# Exploring a minibinder for Factor VIII intron 22 protein

Our target is the vertebrate Factor VIII intron 22 protein: MEFNSDKCEEMNKPGEASVHFQRAAELQSQVPIECLLSLGKVATCKIITRDYDGALAVFTEMQLLAQEKGLQVQGTCTPVGAFMDVIARCEVSRVLLLMLLQPPPQKLLPEHAQTLEKYDWESFDSHSQVNYLPENVFLLLQSVVMACQEKDLESLKVLQVELWPLLTPEQNHLLHLVLQEVLAPSGRGV

Our starting binder is: SAAEQQERFYSLRDEIAEEYLPDLDYNEQYRSPEGLIIWDMVHELLIERGLSPEEVKEAVLEKLYQ

A model of the two together, with the target as the first chain:
């Protein structure tokens, strides 16, 4: 059996790996895609260590950086698809982390409130604000947000099945944590 | 189907986690670093590479006990 050695190192020593990847991202400021890849590994390490607020902050920083750099290459021969993939990853992961964290209104930062407004079932033309997501992914995420608000575990189970082939393993893990929190709230900072 | 694949995944993941982390409740089994190792390895070996459940369980437990 062969395993990804980089993945194993992250899983074994996530605190040390997080510091390493954060330092790497700082040194890679002139190569935006490599900087984003390093930040993505920081976010993964924070999920492993249950620092969900930290992971949310890293994905928020990543999404802003990818949006800024994606605009800078628009209209050139440079493909923008990698930045759109990063933006999509960050958006989905942030929504799932927000559902896991369930911040009270006084702790909900404006940028997170703005993100969640896109998934409000009463909003019109909401998908146009997240054109980097396929429509089926957007609608399923909107349904997840609504089911979490209603504590509707049975709907969440159905949504988990439908999202299974559409999400990354990390995102499916986050979604499973969301379901478990609805079923049996832990209170351990989620 | 995706539903069948997901059921196979959780069935095996839950079996391994219960064997390696029997003192943790179900929620903690998923949130622990070891639980995430189990999650990622089962996904890679069972779903992406298509190994048998017996091969996956052996490989995951070998990794966890090293």
């Amino acid at each position: 059996m062969e395993f990804n050695s980089d993945k194993c190192e992250e899983m074994n020593k996530p605190g040390e790996a997080s510091v390493h990847f954060q330092r790497a991202a700082e040194l890679q400021s002139q190569v935006p895609i490599e900087c984003l890849l390093s930040l993505g590994k920081v976010a993964t390490c924070k999920i492993i260590t249950r620092d969900y607020d930290g992971a949310l902050a890293v994905f928020t920083e990543m999404q802003l950086l990818a949006q800024e750099k994606g605009l800078q290459v628009q209209g050139t021969c440079t493909p923008v698809g990698a930045f759109m993939d990063v933006i999509a990853r960050c958006e989905v992961s942030r929504v799932l982390l927000l559902m896991l964290l369930q911040p009270p209104p006084q702790k909900l930062l404006p940028e997170h409130a703005q993100t969640l407004e896109k998934y409000d079932w009463e909003s019109f033309d909401s998908h146009s604000q997240v054109n980097y997501l396929p429509e089926n992914v957007f609608l399923l995420l909107q349904s997840v947000v609504m089911a979490c608000q209603e504590k509707d575990l049975e709907s969440l189970k159905v949504l988990q099945v439908e999202l299974w082939p559409l999400l990354t393993p990390e995102q499916n893990h986050l979604l499973h944590l969301v379901l478990q929190e609805v079923l049996a709230p832990s209170g351990r900072g989620v | 189907s995706a539903a069948e694949q997901q059921e196979r995944f959780y069935s095996l993941r839950d079996e391994i986690a219960e064997e390696y982390l029997p003192d943790l409740d179900y929620n903690e089994q998923y949130r622990s670093p070891e639980g995430l190792i189990i999650w990622d390895m089962v996904h890679e070996l069972l779903i992406e590479r298509g190994l048998s459940p017996e091969e996956v369980k052996e490989a995951v437990l070998e990794k966890l006990y090293q």

Every structure here is a computed model, and every binding outcome is a prediction drawn from such models, not a measurement.

## 1. Positions 10, 27, 37 and 43

We begin by mutating the binder's tyrosine 10 to phenylalanine, asparagine 27 to arginine, isoleucine 37 to glutamate and histidine 43 to glutamine. This variant ranks far better and becomes the template, the design we build on.

On helix 2, Asn27 only grazes target Gln180, whereas Arg27 forms a salt bridge with target Glu181 and a hydrogen bond to the Ala184 backbone. On helix 1, Phe10 gives up tyrosine's hydrogen bonds but stays against target Gln160, Trp164 and His176. On helix 3, Glu37 still meets target Met11, while Gln43 keeps target Pro169 and leaves Trp164. The new charge pair plausibly helps, but we cannot separate the four mutations.

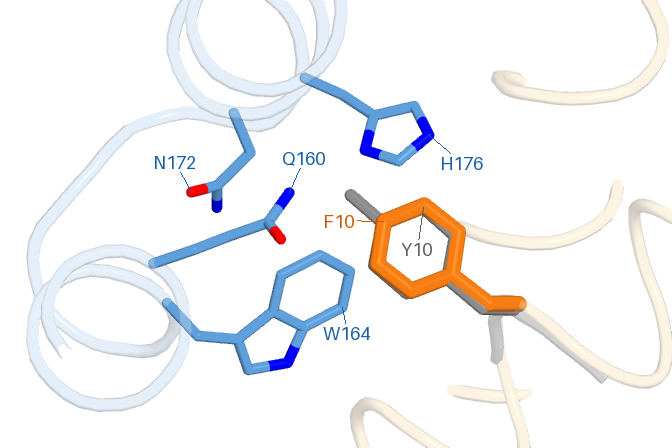
Tyrosine 10 to phenylalanine, with the old side chain gray, the new one orange, and target Gln160, Trp164 and His176 blue. Dashes in these pictures mark polar contacts in a single prediction; the description keeps to bonds found in a majority of the models.

## 2. Positions 6, 36, 41 and 59

Next come glutamine 6 to methionine, leucine 36 to phenylalanine, methionine 41 to phenylalanine and alanine 59 to methionine. Together they are predicted to be severely damaging.

The binder can no longer be placed reliably, so we have no new contacts to read. Methionine cannot replace Gln6's hydrogen bond to the target's Gln160 backbone, which is one possible cause.

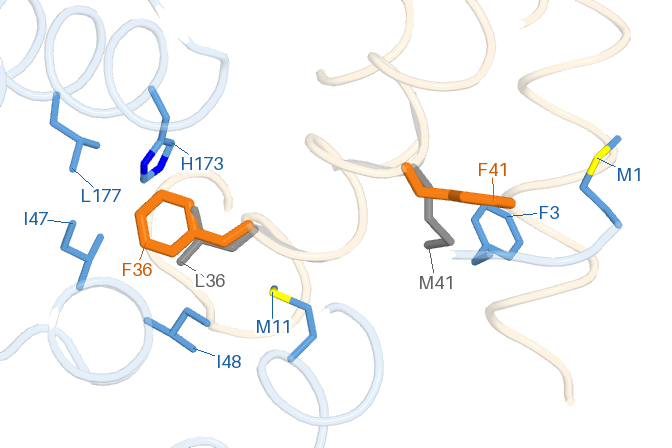
Leucine 36 and methionine 41 to phenylalanine, overlaid on the template's pose near target Phe3, Met11 and Ile48.

## 3. Positions 3, 33 and 44

Now take alanine 3 to methionine, proline 33 to tyrosine and glutamate 44 to phenylalanine. The variant comes out far behind in the prediction.

In the template, Ala3 and Pro33 hardly reach the target, and Glu44 rests on target Phe3. Larger side chains may fit poorly, but with the variant's position uncertain, contacts cannot tell us.

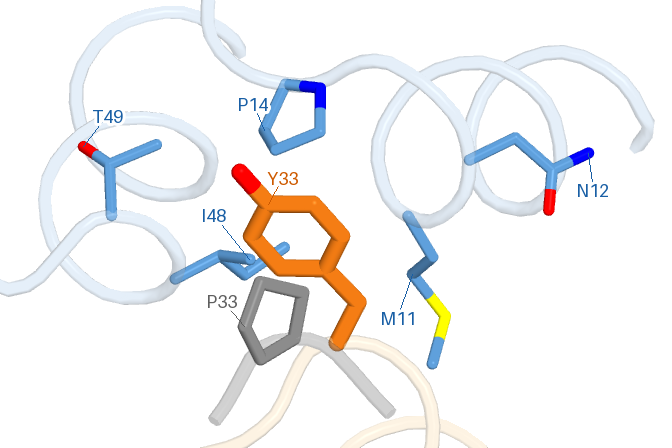
Proline 33 to tyrosine, beside target Met11, Pro14 and Ile48.

## 4. Position 36

Here is a single mutation, leucine 36 to tyrosine. It is expected to enhance affinity, and we carry it forward.

On helix 3, leucine lies against target Met11, Ile48 and His173. Tyrosine keeps those neighbors, adds Ile47, and hydrogen bonds to target Glu170. The likely lesson is that a hydrophobic patch with an acidic edge suits a ring tipped with a hydroxyl.

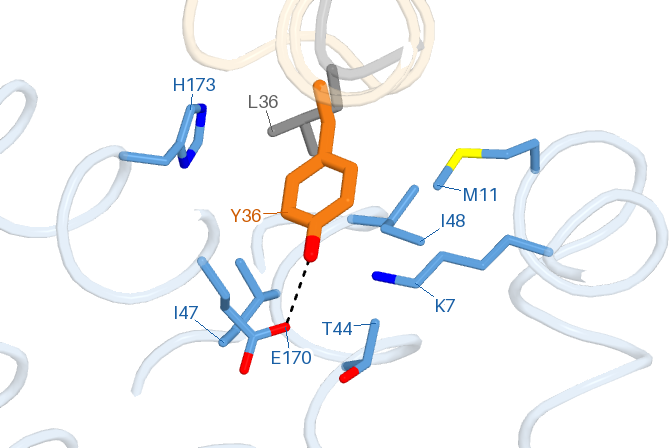
Leucine 36 to tyrosine, among target Met11, Ile47, Ile48, Glu170 and His173.

## 5. Position 27

What about arginine 27 to tyrosine? It ranks worse, so arginine stays.

In this template, Arg27 touches and hydrogen bonds to target Ser186. Tyrosine instead lies against target Leu177 and Gln180 and bonds to Glu181, while binder Pro33 loses target Ile48. Perhaps a flexible, positive side chain better suits this spot near an acidic residue.

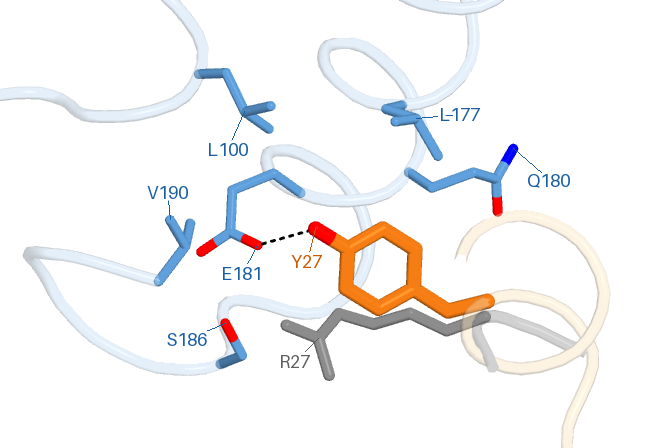
Arginine 27 to tyrosine, with target Leu177, Gln180, Glu181 and Ser186.

## 6. Positions 3, 32, 39 and 40

We combine alanine 3 to arginine, serine 32 to tryptophan, tryptophan 39 to glutamine and aspartate 40 to arginine. Predicted affinity falls sharply.

No dependable arrangement emerges. In the template, Trp39 nestles among target Trp164, Asn172, His173 and His176, and Asp40 pairs with target Lys7. Removing that ring and reversing that charge could both hurt.

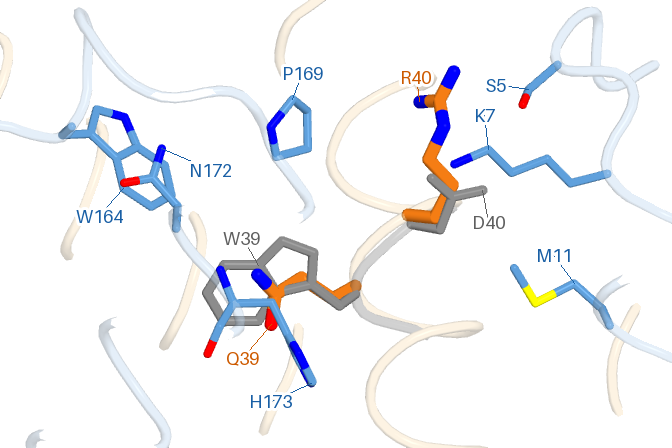
Tryptophan 39 to glutamine and aspartate 40 to arginine, overlaid on the template's pose near target Lys7, Trp164 and His173.

## 7. Positions 10, 27 and 31

This variant changes phenylalanine 10 to serine, arginine 27 to glutamine and arginine 31 to valine. It ranks far below the template.

Its docking is unresolved, so we reason from what is removed: Phe10's ring against target Trp164 and His176, Arg27's bond to target Ser186, and Arg31's salt bridge with target Glu181. Any of these might matter.

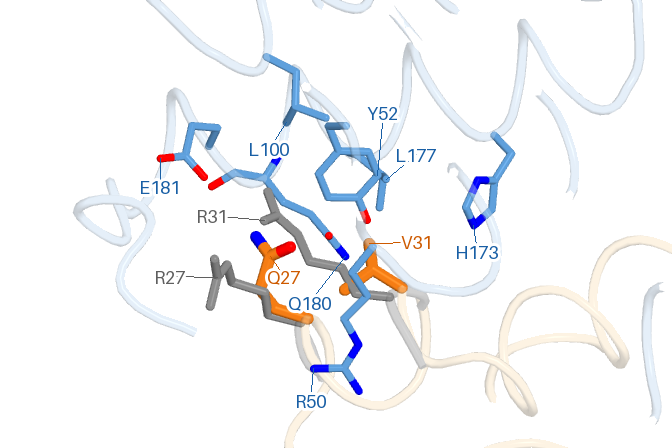
Arginine 31 to valine and arginine 27 to glutamine, overlaid on the template's pose near target Arg50, Leu177 and Glu181.

## 8. Positions 5, 39 and 40

Consider glutamine 5 to leucine, tryptophan 39 to leucine and aspartate 40 to tyrosine. These are expected to reduce affinity greatly.

The modeled complex is too uncertain to interpret. Chemically, leucines cannot supply the hydrogen bonds to target Trp164 and the Pro169 backbone, and tyrosine cannot form the salt bridge with target Lys7.

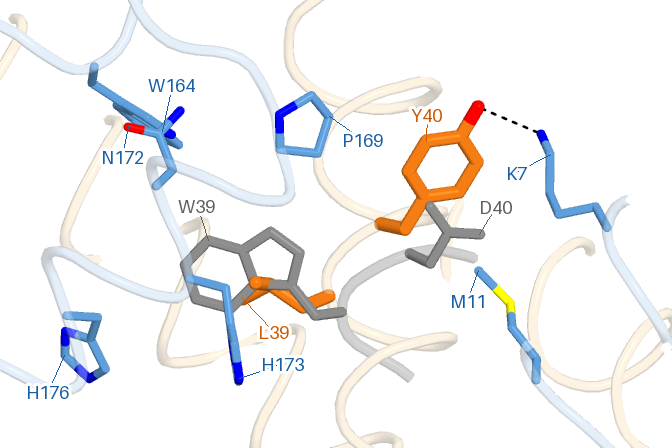
Tryptophan 39 to leucine and aspartate 40 to tyrosine, near target Lys7, Trp164 and Pro169.

## 9. Position 39

Now we change only tryptophan 39 to phenylalanine. It is predicted to be tolerated, ranking about level, and the template stands.

The smaller ring keeps target Asn172 and His173 but loses Trp164, His176 and the bond to the Pro169 backbone. Binder Gln43 now reaches target Trp164, perhaps compensating. Tryptophan's hydrogen bond therefore looks dispensable.

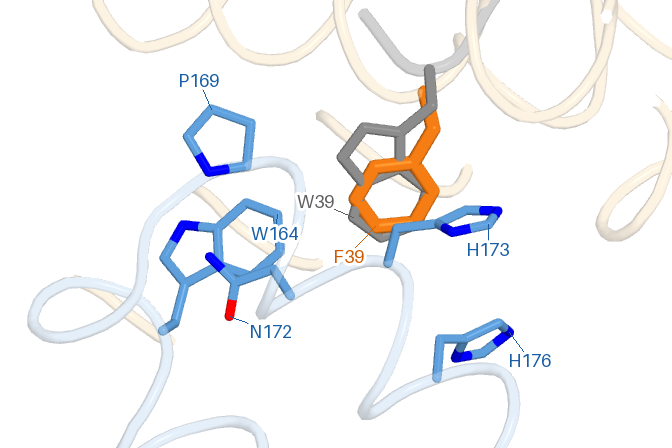
Tryptophan 39 to phenylalanine, among target Trp164, Asn172, His173 and His176.

## 10. Positions 3, 44, 49 and 60

Our next mutations are alanine 3 to methionine, glutamate 44 to tyrosine, arginine 49 to threonine and valine 60 to arginine. The prediction puts them behind the template.

On helix 3, Glu44 and Arg49 hydrogen bond to the target's backbone at Asn4 and Glu2. Their replacements make no lasting contact, and binder Leu45 loses target Met1 and Phe3. Releasing the target's N-terminal segment may explain the decline, though no mutation is isolated.

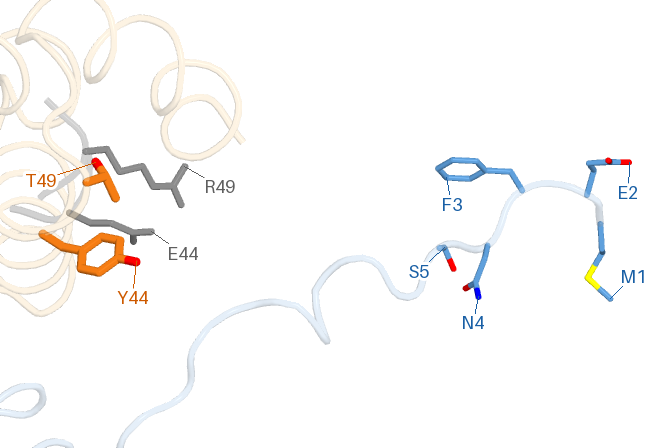
Glutamate 44 to tyrosine and arginine 49 to threonine, beside target Glu2, Phe3 and Asn4.

## 11. Positions 9, 36 and 37

Let us try phenylalanine 9 to aspartate, tyrosine 36 to glutamate and glutamate 37 to phenylalanine. This ranks far worse.

We get no trustworthy binding geometry. Acids replace rings that cover target Trp164 and the patch around Ile48, and burying charge against such nonpolar surfaces is probably costly.

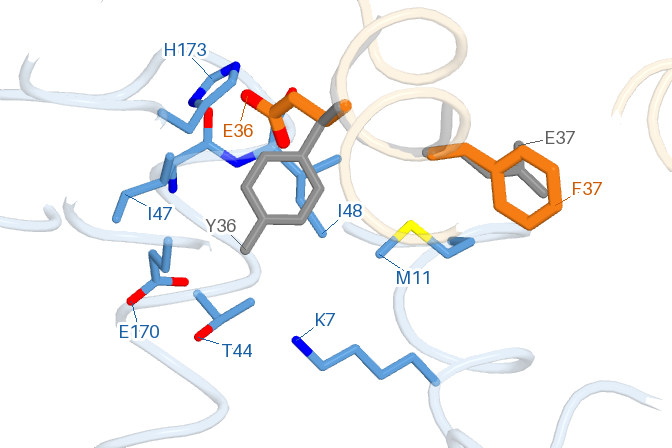
Tyrosine 36 to glutamate and glutamate 37 to phenylalanine, overlaid on the template's pose near target Met11, Ile48 and Glu170.

## 12. Position 62

On helix 4, we mutate glutamate 62 to alanine. The ranking hardly moves, and we keep glutamate. Neither side chain engages the target consistently, which presumably explains it.

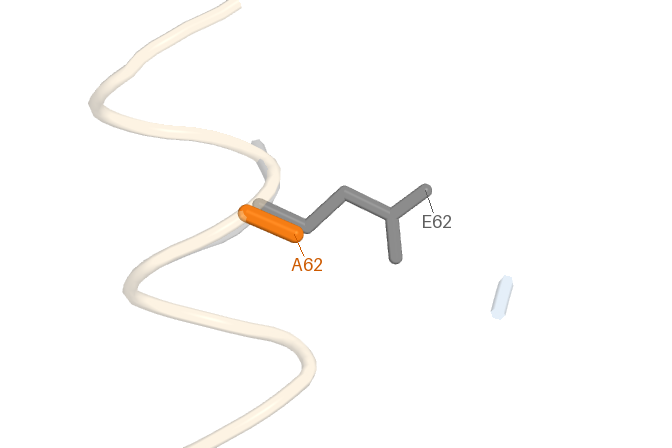
Glutamate 62 to alanine, with no target residue near enough to draw.

## 13. Position 5

On helix 1, we change glutamine 5 to glutamate. The variant finishes about even in the prediction and is not adopted.

Both residues hydrogen bond to target Trp164. Either offers an oxygen to the indole NH, so accepting that bond may matter more than charge.

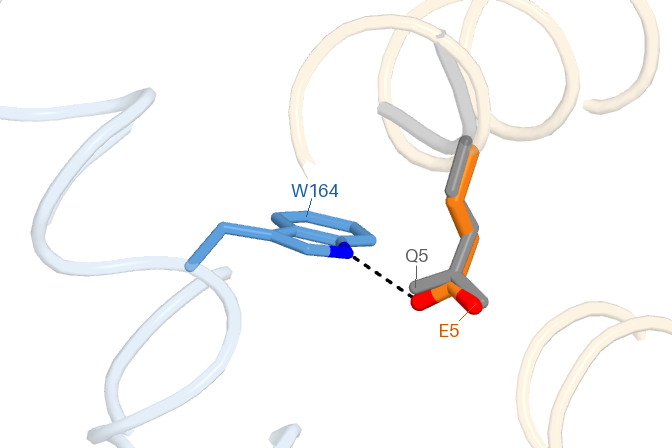
Glutamine 5 to glutamate, beside target Trp164.

## 14. Positions 9, 10, 30 and 49

Here we have phenylalanine 9 to alanine, phenylalanine 10 to lysine, tyrosine 30 to glutamine and arginine 49 to methionine. The set is predicted to be highly damaging.

The binder shifts. Ala9 still touches target Trp164, but Lys10 loses both that residue and His176. Gln30 merely skims target His176 and Gln180, where tyrosine lies snugly, and Met49 drops the bond to target Glu2. Lost aromatic packing is a reasonable suspect.

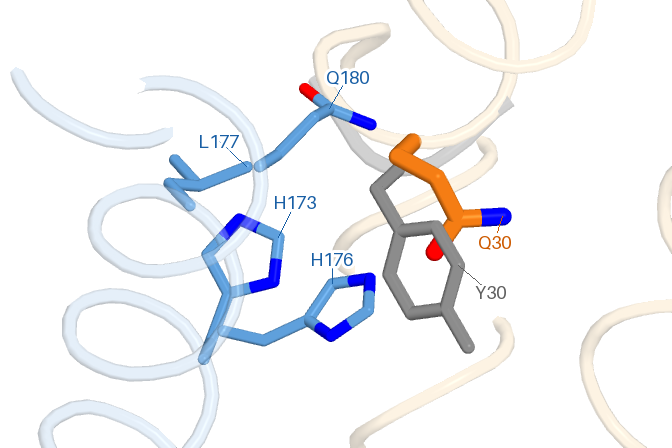
Tyrosine 30 to glutamine, facing target His173, His176, Leu177 and Gln180.

## 15. Position 50

In a binder loop, we mutate glycine 50 to valine. Expected affinity is essentially unchanged, so the template remains. Neither residue holds a target contact, and the loop apparently accepts a branched side chain.

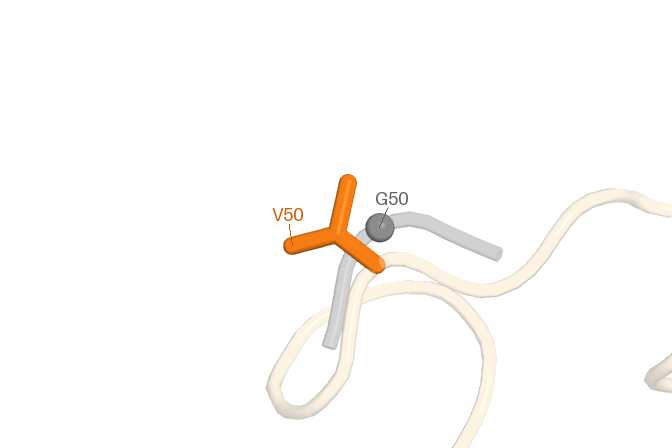
Glycine 50 to valine, with no target residue in drawing range.

## 16. Positions 39, 43 and 49

Now we join tryptophan 39 to phenylalanine with glutamine 43 to tryptophan and arginine 49 to glutamate. This is predicted to be advantageous, and all three mutations enter the template.

Gln43 touches only target Pro169, while Trp43 also covers Trp164 and Asn172. One helical turn away, Phe39 sits against target Pro169, Asn172 and His173. Glu49 gives up the bond to target Glu2. Since Phe39 alone is neutral, Trp43 may drive the gain, perhaps using room the smaller ring frees, but it is never tested alone.

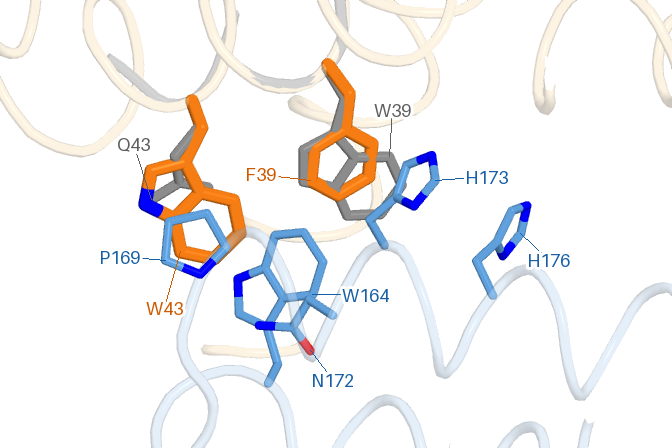
Tryptophan 39 to phenylalanine and glutamine 43 to tryptophan, near target Trp164, Pro169 and Asn172.

## 17. Positions 5, 6, 10 and 31

We turn to glutamine 5 to tryptophan, glutamine 6 to tyrosine, phenylalanine 10 to asparagine and arginine 31 to glutamine. The variant trails far behind in the prediction.

The model cannot settle where it sits. Plausibly, the mutations disturb helix 1's fit around target Trp164 while removing Arg31's salt bridge with target Glu181.

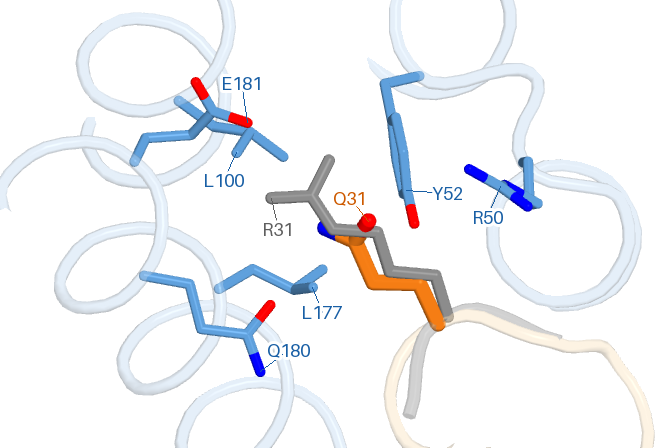
Arginine 31 to glutamine, overlaid on the template's pose near target Arg50, Gln180 and Glu181.

## What this target wants

Our best design is variant 16, which ranks far above the start and carries Phe10, Arg27, Tyr36, Glu37, Phe39, Trp43 and Glu49: SAAEQQERFFSLRDEIAEEYLPDLDYREQYRSPEGYEIFDMVWELLIEEGLSPEEVKEAVLEKLYQ

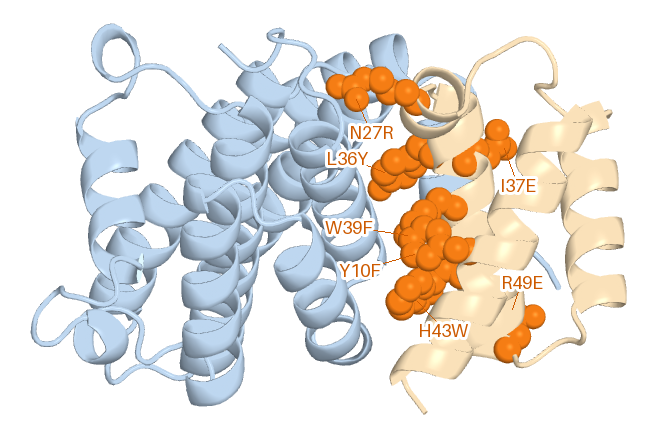
The final complex, with the target pale blue, the binder pale orange and side chains that differ from the start as orange spheres.

The predictions favor an aromatic face, with binder positions 9, 10, 30, 39 and 43 covering the target from Trp164 to Gln180. At position 36 they favor tyrosine, our one isolated gain, which spans target Ile47, Ile48 and Glu170.

Around that face, the favored design is polar. Gln5 and Gln6 hydrogen bond to target Trp164 and Gln160, Arg27 and Arg31 pair with target Glu181, and Glu28 pairs with target Arg50. Binder positions 50 and 62 appear permissive.

The predictions disfavor tyrosine at 27, and combinations that swap interface rings for small or charged residues, remove Arg31 or Asp40, or add several bulky groups at the margins. Because those combinations change several residues together, take them as cautions rather than verdicts on any one position.